# Tuning a nanobody against S-adenosylmethionine decarboxylase

The starting design was a nanobody modelled against S-adenosylmethionine decarboxylase, an enzyme of polyamine synthesis.

Target sequence: MMNNWRELAADIIRQRLIVEGTLHSPFTAEQMTKYCSEITKVLNMTSVTAPVCNYDGDYGWCAYMHWKESGMHIYAWDERTPSFFSVDIYTCKYFEPSDAVEYTKNFFGEQLINIVWKE

Starting nanobody: EVQLVESGGGLVQPGGSLRLSCAASGFTIDDSTHIHWVRRAPGKGEELVARLNLFIGRTYYADSVKGRFTISADISKNTAYLQMNSLRVEDTAVYYCARERSGGAARRRLEVLGHWGQGTLVTVSS

Co-folded model of the target and the binder:
Amino acid sequence: MMNNWRELAADIIRQRLIVEGTLHSPFTAEQMTKYCSEITKVLNMTSVTAPVCNYDGDYGWCAYMHWKESGMHIYAWDERTPSFFSVDIYTCKYFEPSDAVEYTKNFFGEQLINIVWKE
Amino acid sequence: EVQLVESGGGLVQPGGSLRLSCAASGFTIDDSTHIHWVRRAPGKGEELVARLNLFIGRTYYADSVKGRFTISADISKNTAYLQMNSLRVEDTAVYYCARERSGGAARRRLEVLGHWGQGTLVTVSS
């Protein structure tokens, strides 16, 4: 069956952004906690809970951030060379994608090798 | 209660300058605050003129005002500013400052604004 995308609930707002990158060194738990806290401010979201960070012994750290406006997931693959991360942002409140992308670039600084994003 | 009070509008000749102020009360302008300047020209809708994201130091300007207008904030005075240079007749409008609201759904950039000032009139004419 072919996918014929259509709006099943056009009144429900769903803005998405994927930000991905490669790093010279792993995305650590301490960094994930800071990233979650800071990007919440950058995008003017309202925290429901503290960030939830977990380590998958096979891959690396992951994090989940819950906002009233929905939330964000982070996954890291720190066993790779170079290390890789993926950030999924999903909200019902408009945010500027460039704010998230530029924040992510600045957060990693020289640790960042490549970055890409998709709206 | 959250309030934003604009001031500094007036009558000015083309090529002139004005500095608008937006004094905030009921909240503190800090690094998590997004401040916007929006204008409403006679017979027209709202136009986002400038936006400041203090946390990352990013600004946005409408194409019609780029290079002429500068948004800023002074945290110690709890006040945001719009410096308007090289003013043109088409800049004539009521100027509002506004803050992004917490929570709630918003599809478009201007729909995120939850608290608006009363506005200050800028008239540019010979």

All structures and outcomes here were computed, and no affinity was measured. Residues are numbered sequentially along each chain, not by an antibody scheme.

The nanobody's CDR1 loop lay along target residues K41 to N44. In CDR2, F55 and I56 covered target V42 and Y103, while R51 and R58 paired with target D99. CDR3 reached target I13, E69 and the loop from C92 to E96. Every mutation below was made in the binder and judged against the running best, initially this design.

## Round 1: G103->Y and R107->Y

Computed binding went down with G103->Y and R107->Y. Binder position 103 traded a backbone hydrogen bond to target E69 for packing against K68 and E69. Position 107 stayed against target I13 but lost its bond to the A10 backbone. Either tyrosine could have been responsible.

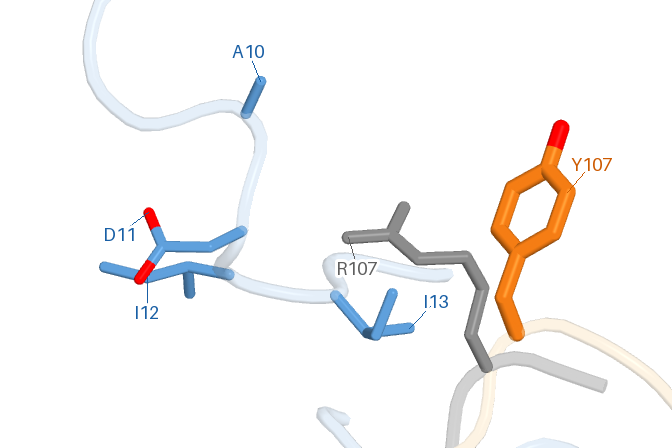
R107->Y, with the old side chain gray, the new one orange and target A10 to I13 blue. Here and below, any dashes link polar atoms that lie close in one sampled model; a bond that most other predictions lack is treated as absent in the text.

## Round 2: R58->K and V112->I

The predicted effect of R58->K with V112->I was neutral, so neither was kept. Lysine preserved the hydrogen bond to target S98 and the salt bridge to D99, suggesting that another long, positive side chain could serve here. Position 112 shifted from target Y94 to K93.

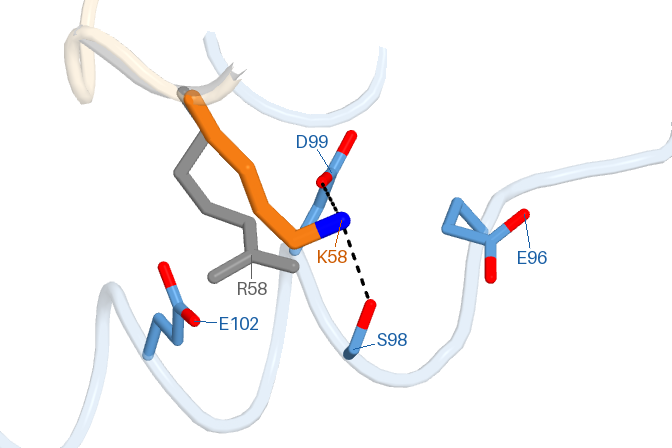
R58->K beside target S98, D99 and E102.

## Round 3: R109->N

R109->N had a negative predicted effect. Arginine had hydrogen-bonded to target Y94, formed a salt bridge with E96 and rested against both. Asparagine, probably too short to reach them, made no lasting contact.

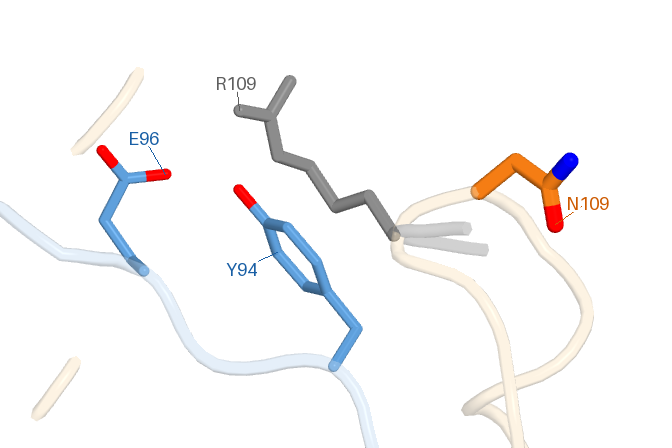
R109->N near target Y94 and E96.

## Round 4: F55->Y

With F55->Y, computed binding went down. The tyrosine gained a hydrogen bond to target E38 and stayed against K41 and V42, but left target Y103. The larger, more polar ring may have fitted less comfortably despite its new bond.

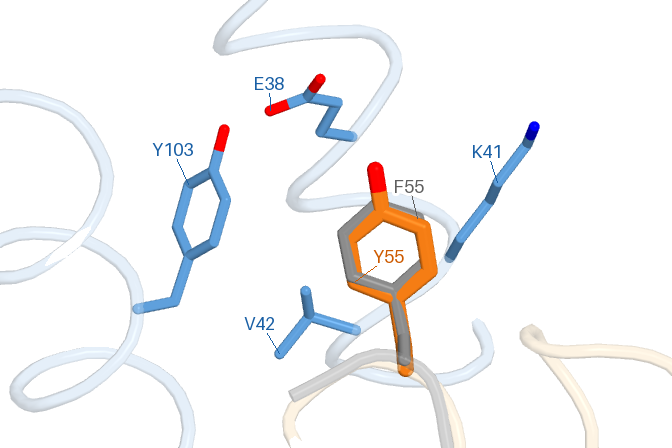
F55->Y among target E38, K41, V42 and Y103.

## Round 5: F55->T and I56->T

Together, F55->T and I56->T had a strongly negative predicted effect. The original pair had covered target V42 and Y103, whereas the variant could not be reliably placed. Small, polar threonines plausibly suited this hydrophobic patch poorly, though their separate effects were unknown.

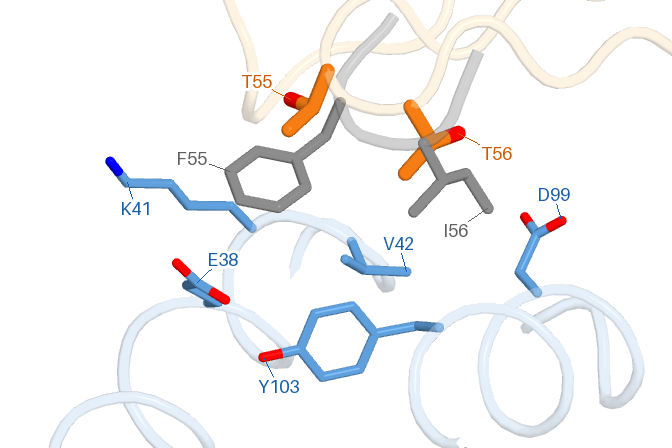
F55->T and I56->T overlaid on the earlier pose, near target V42 and Y103.

## Round 6: R108->N

Computed binding went up with R108->N, which joined the running best. Both side chains only grazed target Y94, and binder R107 even lost its hydrogen bond to the target's A10 backbone. The contacts did not explain the gain.

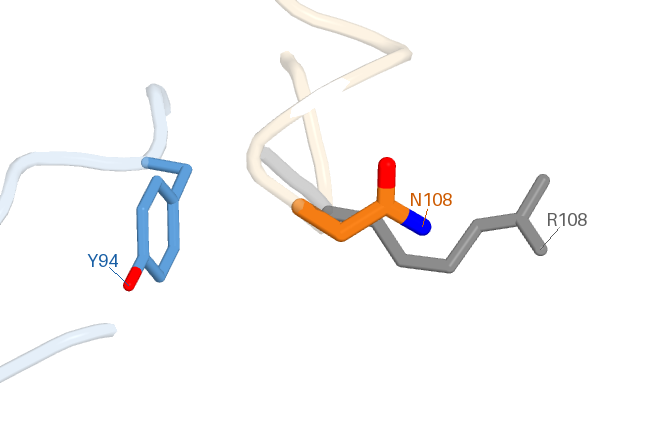
R108->N near target Y94.

## Round 7: A106->V and R107->L

A106->V and R107->L sent computed binding sharply down. Alanine had bonded backbone to backbone with target C92 and Y94, and valine lost those links. Leucine only brushed target I13, where arginine had packed. A branched residue at 106 may have crowded the close backbone approach, but neither mutation was tested alone.

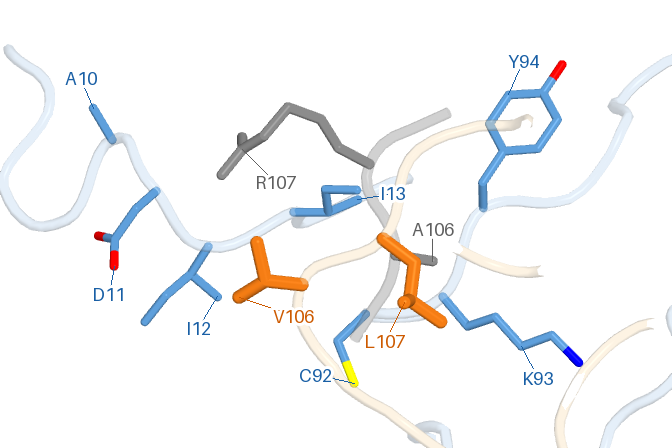
A106->V and R107->L beside target I13 and C92 to Y94.

## Round 8: N53->W and I56->Y

The predicted effect of N53->W plus I56->Y was strongly negative. Binder N53 had hydrogen-bonded to target D99 and the V42 backbone, with I56 nestled alongside. No dependable binding arrangement emerged, perhaps because the large rings overfilled that space.

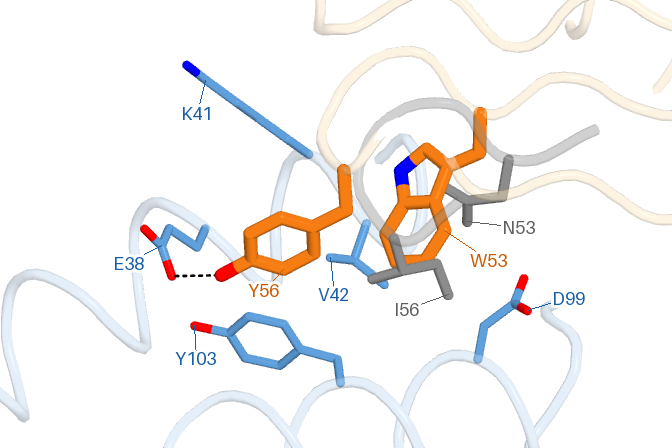
N53->W and I56->Y near target V42, D99 and Y103.

## Round 9: I56->Y and E111->V

Pairing I56->Y with E111->V drove computed binding far down, again without a trustworthy placement. Binder E111 had only skimmed target I13, while I56 had sat against target V42, D99 and Y103. That made the tyrosine the likelier cause.

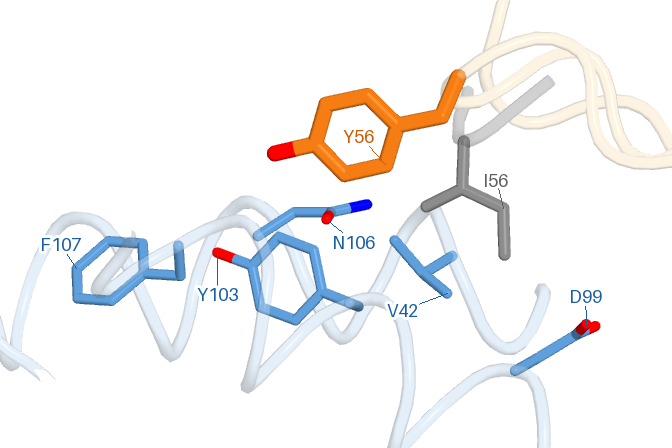
I56->Y overlaid on the earlier pose, among target V42, D99, Y103 and F107.

## Round 10: S32->Y and I56->Y

For S32->Y with I56->Y, the predicted effect was large and negative. Position 32 still touched target K41, but 56 kept only target Y103, and binder N53 lost its bond to the target's V42 backbone. Every pairing containing I56->Y had fared badly, implicating that ring without isolating it.

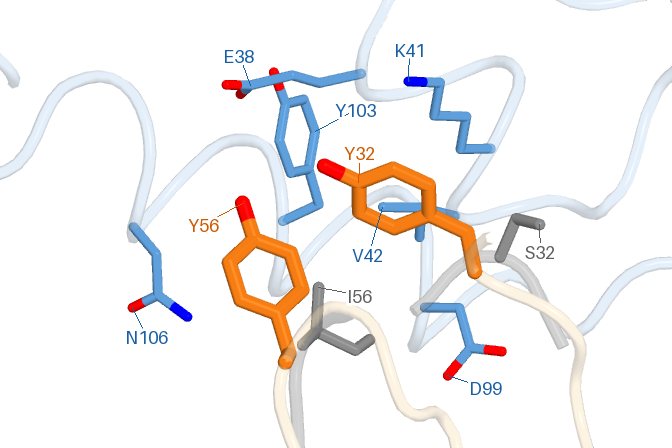
S32->Y and I56->Y with target K41, V42, D99 and Y103.

## Round 11: E100->Q and V112->M

Computed binding went down after E100->Q and V112->M. Glutamine kept the hydrogen bond to target N44 but, being uncharged, gave up glutamate's salt bridge with K93. Methionine met target Y94 as valine had. The missing charge was a plausible cause, although some CDR1 and CDR2 packing also disappeared.

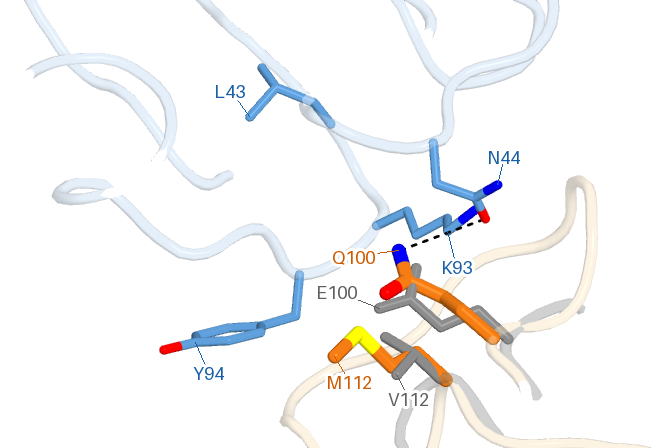
E100->Q and V112->M beside target N44, K93 and Y94.

## Round 12: F55->A and A106->G

F55->A and A106->G had a positive predicted effect, and both entered the running best. Of the ring's target partners, alanine kept only V42. Glycine retained the backbone bonds to target C92 and Y94 but stopped touching K93. Binder T33 gained a hydrogen bond to the target's K41 backbone. Smaller residues may have let the loops settle better, though neither could be credited alone.

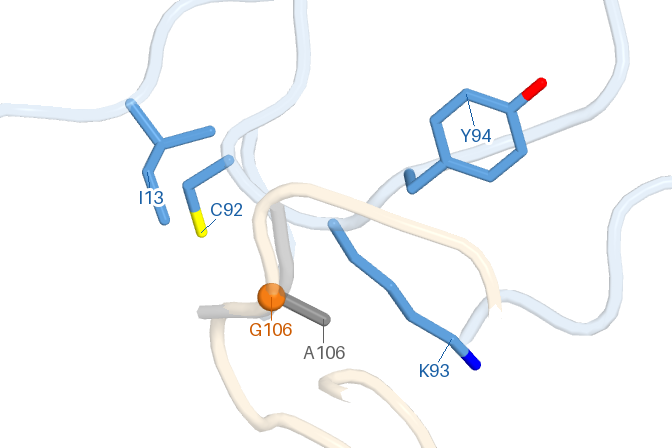
A106->G near target I13 and C92 to Y94.

## Round 13: G104->Y and R107->N

With G104->Y and R107->N, computed binding went down steeply. Position 104 remained on the fringe of the interface, while 107 loosened from target I13. Binder G106 lost its bond to target C92, and binder E100 its bond to target N44, suggesting a wider disturbance of CDR3.

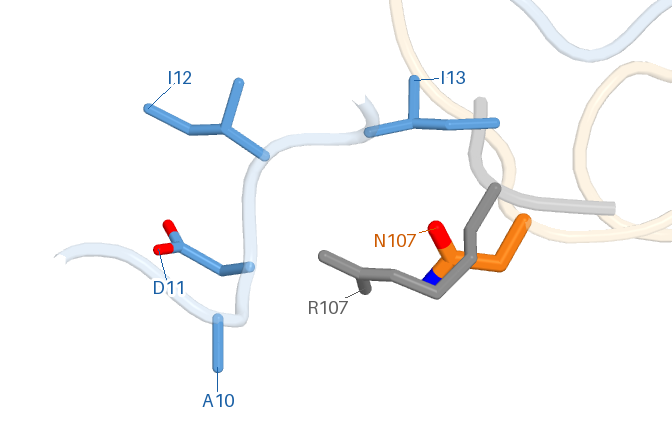
R107->N beside target A10 to I13.

## Round 14: S32->D and R109->Y

S32->D and R109->Y moved computed binding up and were carried forward. Aspartate hydrogen-bonded to target N44, which serine had scarcely reached. Tyrosine gave up the salt bridge with target E96 but lay along Y94, F95 and E96 and bonded to the E96 backbone. Reach and packing therefore seemed to matter more than charge at 109, though the gain belonged to the pair.

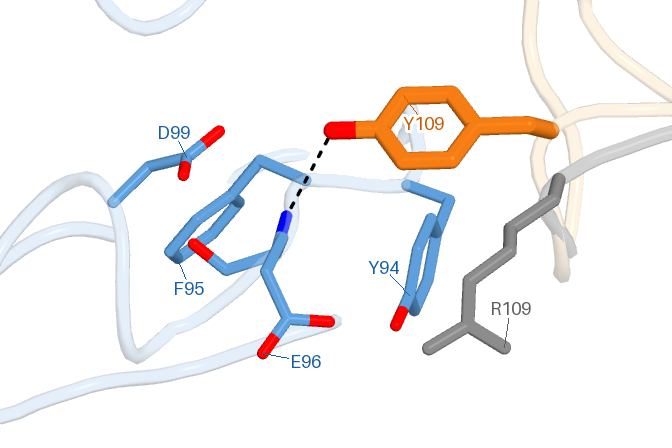
R109->Y alongside target Y94, F95 and E96.

## Round 15: R58->Y and Y109->F

A strongly negative predicted effect followed R58->Y and Y109->F, leaving no credible bound model. The pair removed both the charge that had met target D99 and the hydroxyl that had likely bonded to the target's E96 backbone. Either loss could have mattered.

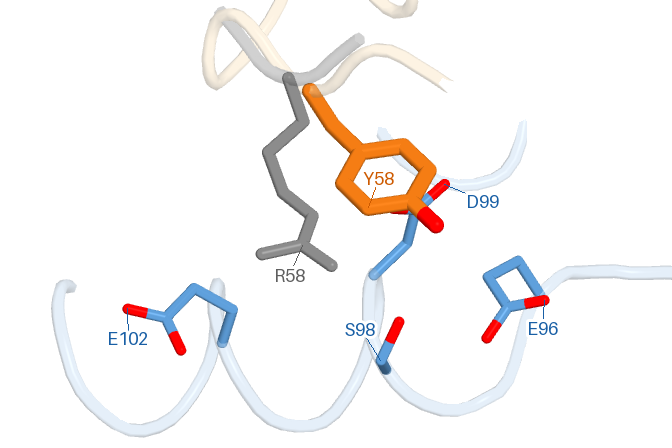
R58->Y overlaid on the earlier pose, near target S98, D99 and E102.

## Round 16: G103->K and N108->R

Computed binding went far down with G103->K and N108->R. Glycine's backbone had bonded to target E69, whereas lysine found no stable partner. Binder S102 and A105 also let go of target T46 and C92, respectively. The loop may have needed glycine's flexibility, but restoring arginine at 108, still marginal to target Y94, also undid an earlier gain.

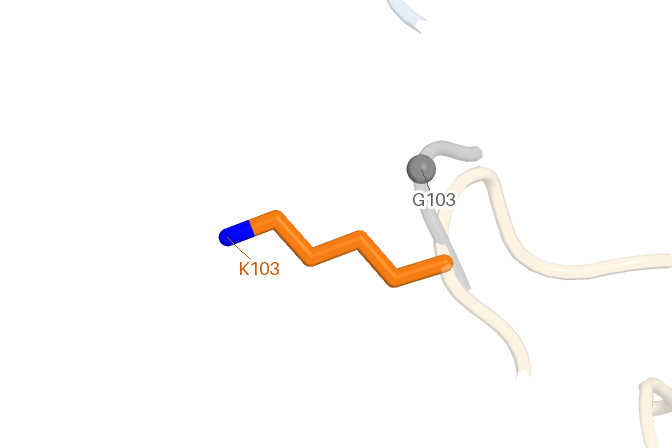
G103->K with the old binder overlaid on the new pose and no target residue close enough to draw.

## Round 17: R58->S

The predicted effect of R58->S was negative. Serine hydrogen-bonded to target D99 but lost the salt bridge and the contacts with S98 and E102. Binder Y60 also parted from target E96 and D99. This acidic patch apparently preferred a long, positive side chain.

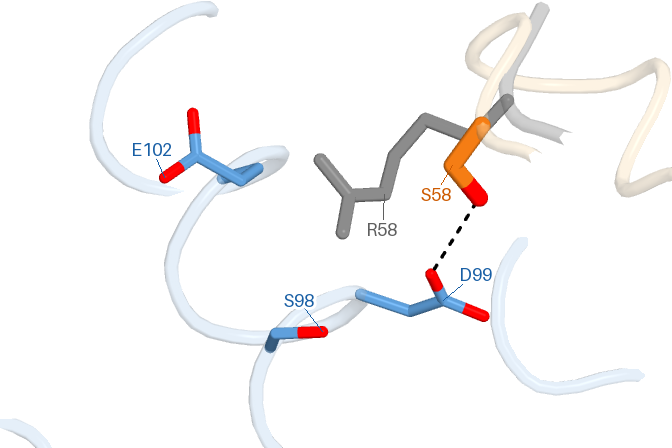
R58->S beside target S98, D99 and E102.

## Round 18: I56->H

I56->H alone brought computed binding sharply down. Isoleucine had fitted against target V42, D99 and Y103, but with histidine the nanobody's placement became uncertain. A flat, polar ring probably matched neither the shape nor the hydrophobic character of the site.

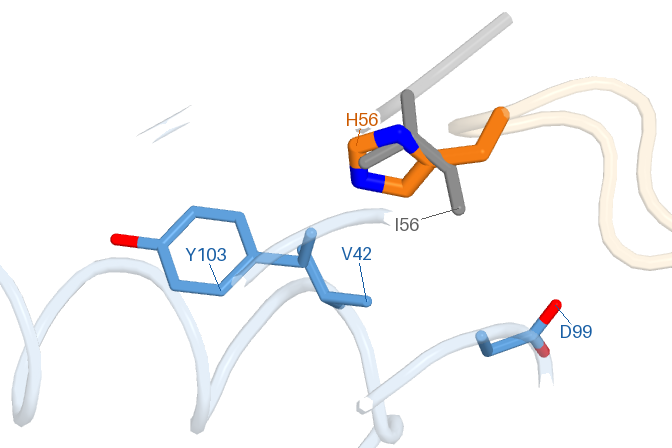
I56->H among target V42, D99 and Y103.

## The final design and what the target wanted

The overall best came from round 14 and carried S32->D, F55->A, A106->G, R108->N and R109->Y. Its predicted binding was far better than the start's, with a confidently modelled interface.

Final sequence: EVQLVESGGGLVQPGGSLRLSCAASGFTIDDDTHIHWVRRAPGKGEELVARLNLAIGRTYYADSVKGRFTISADISKNTAYLQMNSLRVEDTAVYYCARERSGGAGRNYLEVLGHWGQGTLVTVSS

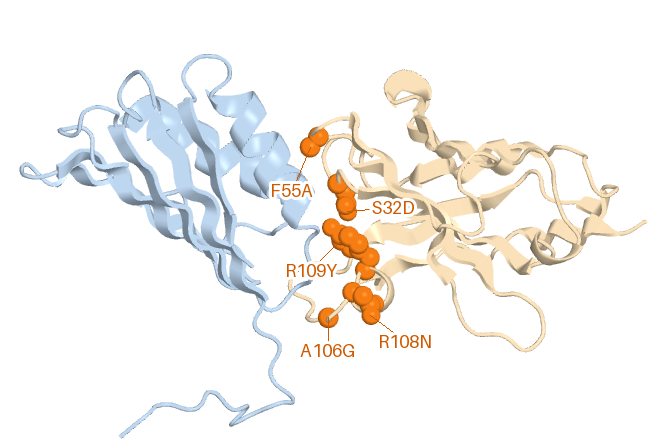
The final complex, with the target pale blue, the binder pale orange and side chains changed from the start as orange spheres.

In CDR2, the predictions favored hydrophobic isoleucine at 56 against target V42 and Y103, and a long, positive residue at 58 facing target D99. Binder H34, R51 and N53 supplied polar contacts nearby, and position 55 needed no ring. In CDR1, aspartate at 32 offered a hydrogen bond to target N44.

In CDR3, they favored a small residue at 106 for backbone pairing with target C92 and Y94, asparagine at 108, and a side chain at 109 that reached target Y94 to E96, as tyrosine did. Paired mutations suggested, less firmly, keeping binder E100 opposite target K93, R107 against target I13, and the glycines at 103 and 104.

The changes to avoid, by these predictions, were polar or aromatic residues at binder position 56, tyrosine at 55, short side chains at 58 or 109, and added bulk in the glycine-rich stretch of CDR3.